# Editing a minibinder against a Thioclava AIG2-like protein

The binder covered a mostly helical surface of a gamma-glutamylcyclotransferase AIG2-like domain-containing protein from Thioclava, where alanine-rich patches lay beside charged side chains and a glycine-containing loop. All structures and outcomes here were predicted by computer, and no binding was measured.

Target sequence: MTLPYFAYGSNLLTARLAARCPSVRVIGTGRLPGHRLDFSKYGRDGSGKATITQGAGTVPGVLFAIAAEDIPALDAAEGAGTHYDKIDVVLEDGRRAFTYRALMRREGIAPFAWYLALIRAGRAEHGLGAQDLCAITAEPDPEPNRPGFIAARTALQQAGYRDWRAAL

Starting binder, 85 residues: KKMSDAQLAIFMDVDEDDFDEDMDEPLAEKRLKAYLAMYKRAKKSLTKKQLKEFKKRYKPNFKKLYKVFKKHGNKKNAKKLKAMM

Backbone model:
């Protein structure tokens, strides 16, 4: 049994998501109406992570099929119930999916550049465009060997970005 | 049988898997189920050296979850977490 997952952030990059959820399959692209994307989810490392909030707009993303046995690992990685809330959404074309929405938000925080690179690379992989991301100011990560950066760089390399900065 | 470099790097990335020690017990049980499944995959797919590193990186999260089960008197689940450390 598979469940439909709508990804709009760093999980857009299939190499990254598949490493955590080996069962993952791309169903296709989708659009989430009545929402906007920002980077106000407060990360444990002090950086902003992607989230959605209700409002004017549409959020582009990818609908993935994931086997039920892989969902607990995804929930754990998202800190489900503490950092992100797991919610049900209806895409513009009527398809239903679950997604994650921030529980821990802060105004005035910025994503790390490598985190934004993950999202831009995922958008490029699925042909989603990145016009809405041009206004996002990212900060350099002050820690050169952060495990999250190492994971991001490795996934970006697997996706064809020998230098992760090329995805910006 | 072995993980790729990308899979290993993601498997070792615990930074976003953060939770509050006052987590309710049903949610804690779901998180334990995830950790047990991840640990089973790690034992199957990692070398002894890589498994030692996996345990080291997840140990803070295992300890937090251990405290939740100890607070609720769930000795069985607390013991499962100790076995992974």

Each round edited the incumbent, the best design so far, and was judged against it.

## Round 1: E16N/R41V

E16N/R41V came out behind in the prediction. Binder loop residue 16 traded its salt bridge with target Lys49 for hydrogen bonds to Lys41, Ala77 and His83. On the binder's second helix, Val41 lost arginine's faint contact with target Arg20 and Pro22. Neither edit could be blamed alone.

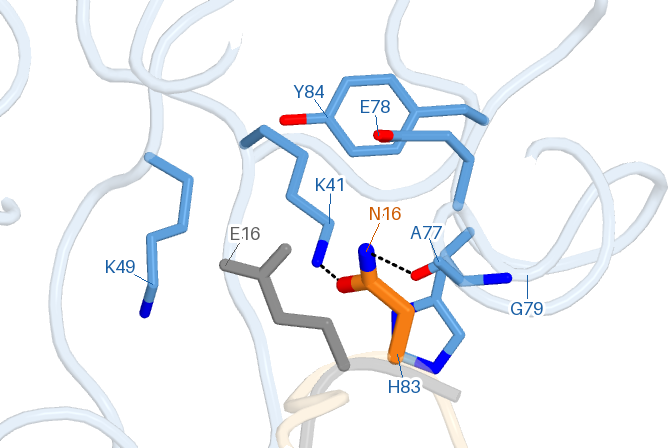
E16N near target Lys41, Lys49 and His83, with the old side chain gray, the new one orange and target residues blue. Only one of the repeated predictions is pictured each time, with dashes for its possible hydrogen bonds; the description keeps to bonds found in a majority of the models.

## Round 2: D15W/E16V

This pair fell far behind, with no reliable pose predicted. Binder Asp15 had hydrogen-bonded to the backbone of target Gly148, and Glu16 had paired with Lys49. Hydrophobic replacements may have suited these polar partners poorly.

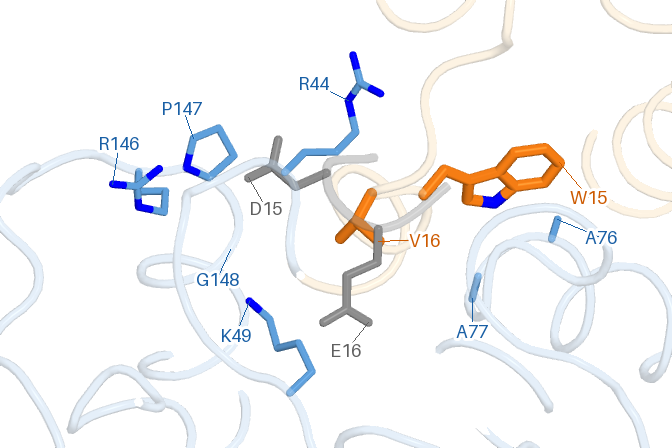
D15W/E16V near target Arg44, Lys49 and Gly148.

## Round 3: D17L/D20P/R41L/Y58A

The prediction put this variant far behind and could not place it confidently. Binder Asp17 had rested on target Ala76, Arg41 and Tyr58 had only grazed the target, and Asp20 had no steady partner. These modest contacts did not explain the drop.

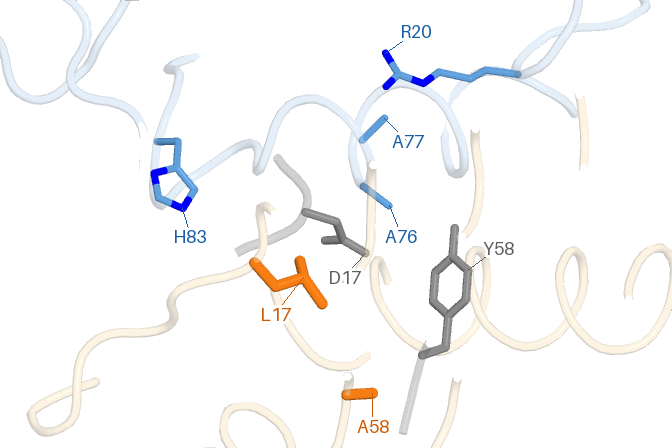
D17L and Y58A with target Arg20, Ala76, Ala77 and His83.

## Round 4: I10K/D15N/F19L/R31V

These edits also came out far behind, leaving the pose uncertain. Ile10, on the binder's first helix, had packed against target Ala19, Arg20 and Ala151, where lysine might be repelled by the arginine. The other edits altered residues that had touched target Gly148, Thr82, Ala76 and Ala80, so the cause remained open.

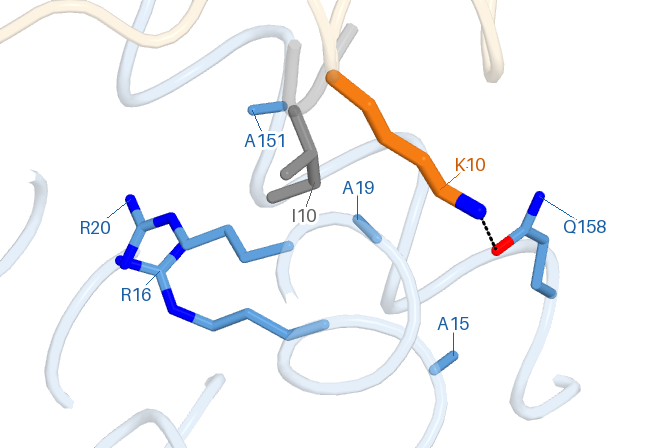
I10K near target Ala19, Arg20 and Ala151.

## Round 5: I10S/D15S/E16D/M38W

The design finished far behind, without a dependable pose. Serine offered less nonpolar surface than binder Ile10, both loop edits shortened side chains at polar contacts, and tryptophan added bulk where Met38 had met target Ala73. Any of these could have hurt.

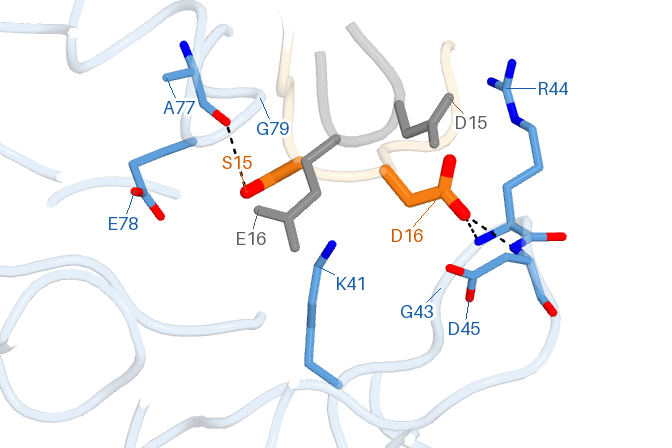
E16D and D15S near target Lys41, Arg44 and Asp45.

## Round 6: I10T/E16S

I10T/E16S trailed far behind in the prediction. Binder Thr10 kept target Ala19 but lost Arg20 and Ala151, while Ser16 exchanged the Lys49 salt bridge for a hydrogen bond to Ala76's backbone. Thinner packing at position 10 plausibly contributed.

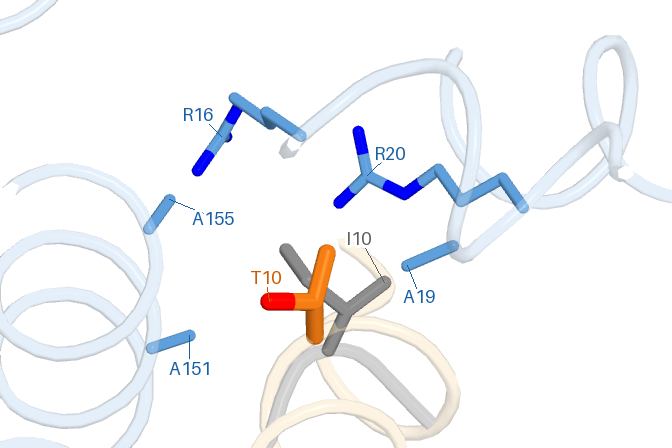
I10T near target Ala19, Arg20 and Ala151.

## Round 7: D17L/R41L

Together, these leucines came out far behind, and no trustworthy pose emerged. Round 3's other edits were thus unnecessary for such a drop. Binder Asp17, beside target Ala76, may have helped shape its loop, but the leucines were never tested separately.

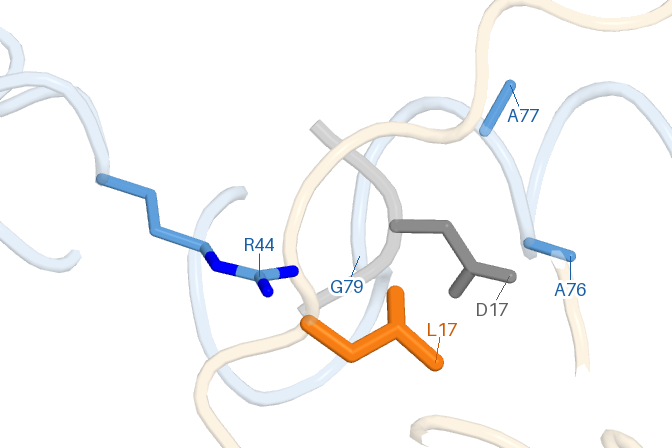
D17L laid onto the earlier design's pose, near target Arg44 and Ala76.

## Round 8: A9E/D15E/D17N/L27D

This set landed far behind, its placement unresolved. Binder Ala9 had packed on target Ala151 and Thr154, and Leu27 on Gly81, so acids there probably suited those uncharged surfaces poorly. The effects of the milder loop edits could not be separated out.

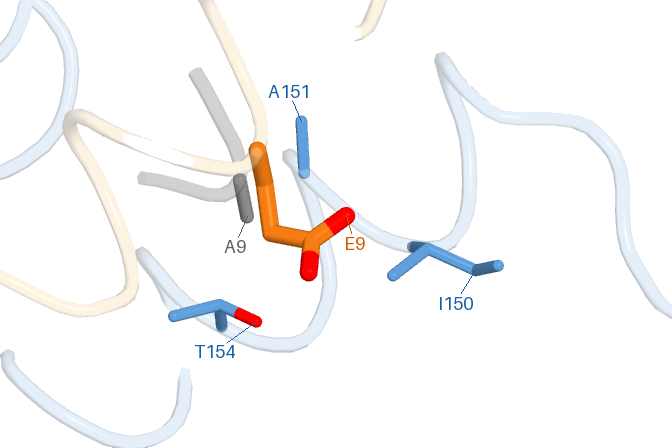
A9E near target Ile150, Ala151 and Thr154.

## Round 9: A9I/E16N/R31K/N61A

The combination came out ahead in the prediction and became the incumbent, in a shifted pose. Binder Ile9 kept target Ala151 and Thr154 and reached Ile150, extending the nonpolar packing. Lys31 gave up Ala76, kept the hydrogen bond to Ala80's backbone and added one to Thr82.

Binder Asn16 and Ala61 had no steady target contacts, so the Lys49 salt bridge was evidently dispensable here. Ile9 and Lys31 were plausible contributors, though neither was isolated.

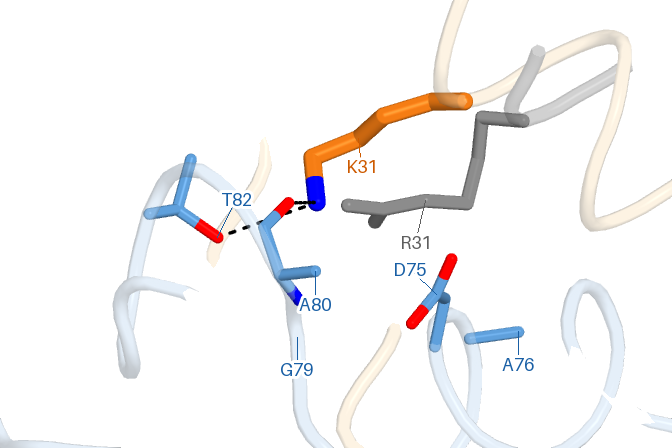
R31K near target Ala76, Ala80 and Thr82.

## Round 10: Q7L/V14R

Q7L/V14R ended behind the incumbent. Binder Val14 had nestled against target Ala76 and Ala77, whereas arginine only brushed the like-charged Arg44. Position 7 moved from grazing Ala19 to grazing Thr154. The pose shifted and Ile9 left Ile150 and Ala151, suggesting that lost packing mattered.

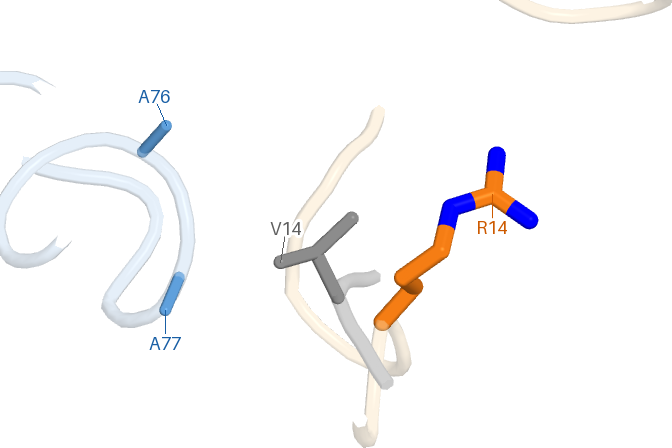
V14R near target Ala76 and Ala77.

## Round 11: D18S/L27H

The prediction placed this pair behind. Binder Asp18 had formed a salt bridge with target Arg44 and a hydrogen bond with His83, and the neutral serine kept neither. His27 scarcely reached Gly81, where leucine had packed, and Lys31 lost its hydrogen bonds. Both edits probably loosened the hold on this region.

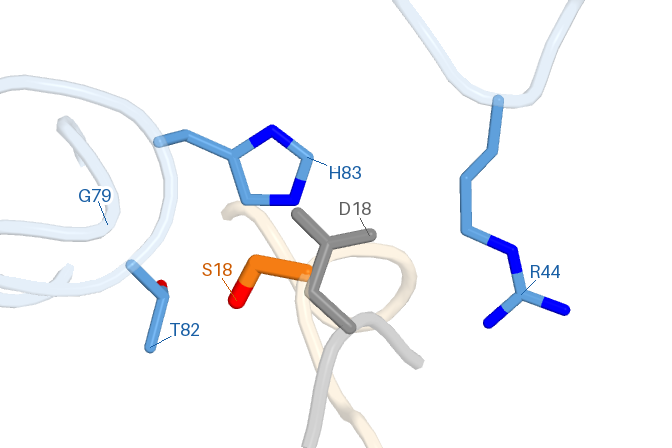
D18S near target Arg44, Thr82 and His83.

## Round 12: D15E/A37G

D15E/A37G pulled ahead in the prediction and was carried forward. Binder position 15 gave up target His83 for slight contact with Arg44, and Gly37 retained little of alanine's packing on Pro72. Binder Ala34 gained target Asp75, but the contacts did not clearly account for the improvement.

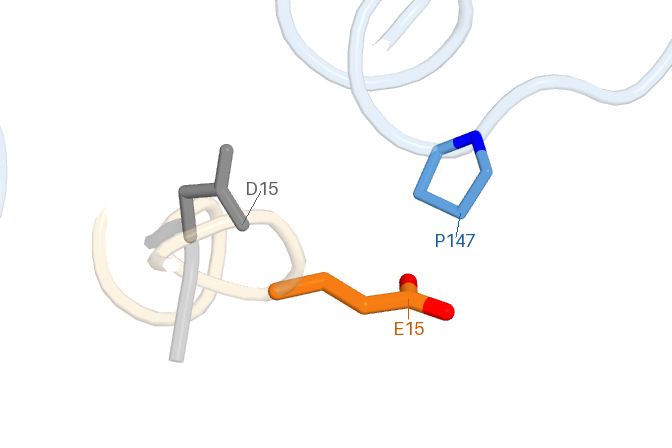
D15E with target Pro147, the old binder laid onto the new pose.

## Round 13: D13E/L27K

These edits came out far behind, with no credible pose. Binder Asp13 had made a salt bridge with target Arg20 and packed on Ala151; glutamate preserved the charge but may have been too long. Lys27 put a charge where leucine had covered target Gly81, another possible cause.

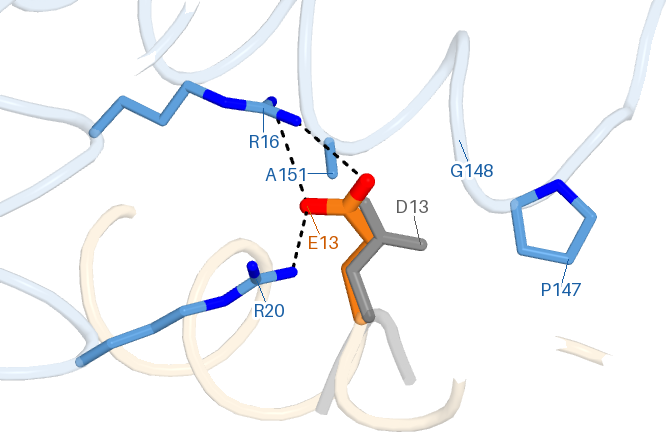
D13E near target Arg16, Arg20 and Ala151.

## Round 14: M23I/R41M

The prediction put M23I/R41M ahead, making it the incumbent. Binder Met41 kept target Pro22 and replaced arginine's salt bridge to Asp70 with packing. Its unbranched chain may have fitted better than the valine or leucine tried earlier, though alongside different edits. Position 23 stayed off the interface, while binder Glu15 gained a salt bridge with target Lys41.

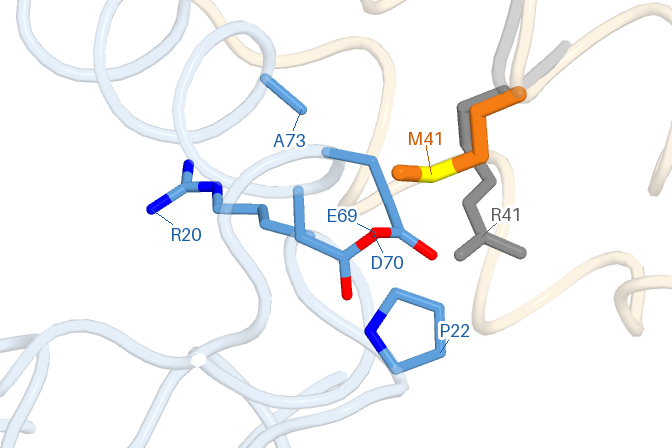
R41M near target Pro22, Asp70 and Ala73.

## Round 15: D20P/K30Q

This pair came out ahead and was kept. Binder position 20 still had no steady partner, and position 30 still only skimmed target Ala80 and Gly81. Proline may have stiffened the binder loop, where Asn16 gained hydrogen bonds to target Lys41 and Ala77. However, binder Glu15 lost target Lys41 and approached the like-charged Asp45, so the contacts gave only a partial explanation.

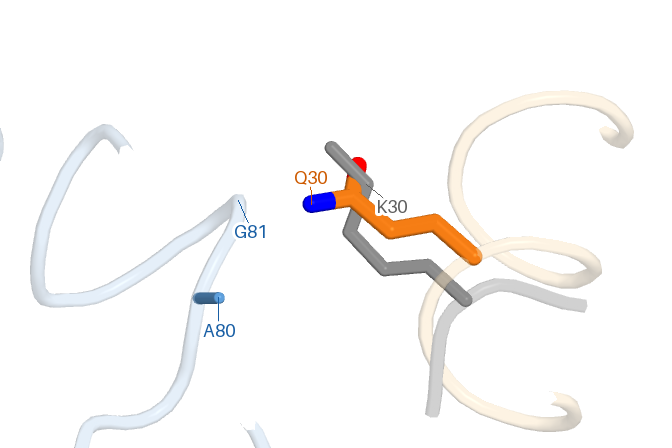
K30Q near target Ala80 and Gly81.

## Round 16: L27I/L51F

L27I/L51F finished about level in the prediction, and the incumbent stayed. Binder Ile27 kept target Gly81 but lost Thr82, while position 51, on the third helix, remained off the interface. A similar hydrophobic side chain at position 27 seemed tolerable.

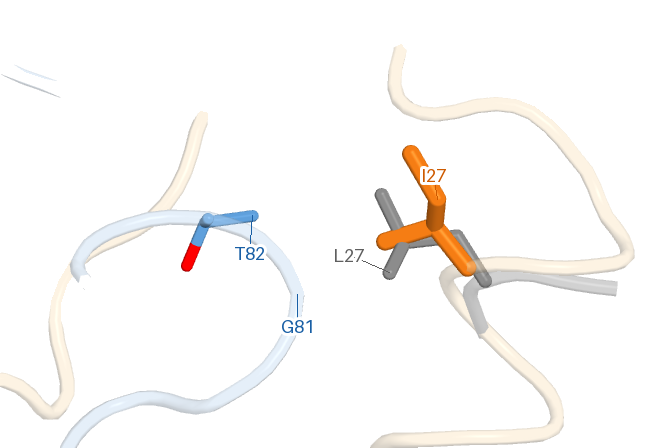
L27I near target Gly81 and Thr82.

## What this target wants

The best design combined the edits of rounds 9, 12, 14 and 15. It came out far ahead of the start, with a confidently predicted interface.

Final sequence: KKMSDAQLIIFMDVENDDFPEDIDEPLAEQKLKAYLGMYKMAKKSLTKKQLKEFKKRYKPAFKKLYKVFKKHGNKKNAKKLKAMM

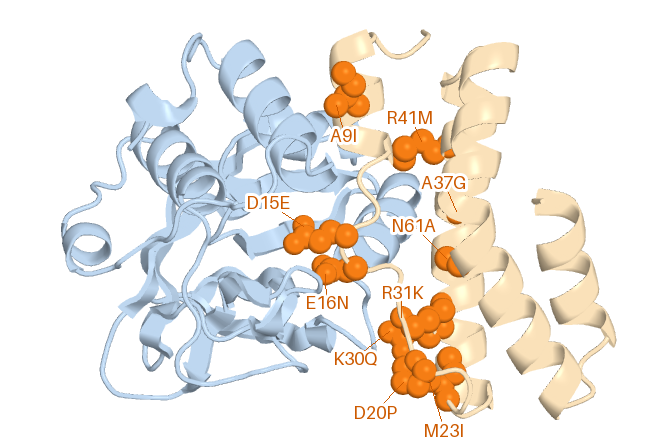
The final complex, target pale blue and binder pale orange, with side chains that differ from the start as orange spheres.

Because edits came in groups, preferences at single positions are inferences. On the binder's first helix, the predictions favored isoleucines at 9 and 10, covering target Ala19, Ile150, Ala151, Thr154 and Ala155.

In the binder loop, they favored acids facing target bases: Asp13 with Arg20, Glu15 with Lys49, and Asp17 and Asp18 by Arg44. Binder Asn16 supplied hydrogen bonds to target Lys41, Ala77 and His83.

On the second helix, they favored leucine or isoleucine at 27 over target Gly81, lysine at 31 bonding to Ala80 and Thr82, and methionines at 38 and 41 across Pro22, Asp70, Ala73 and Ala76.

The predictions argued against polar or charged replacements at binder positions 9, 10, 14 and 27, and against changing the aspartates at 13, 17 and 18.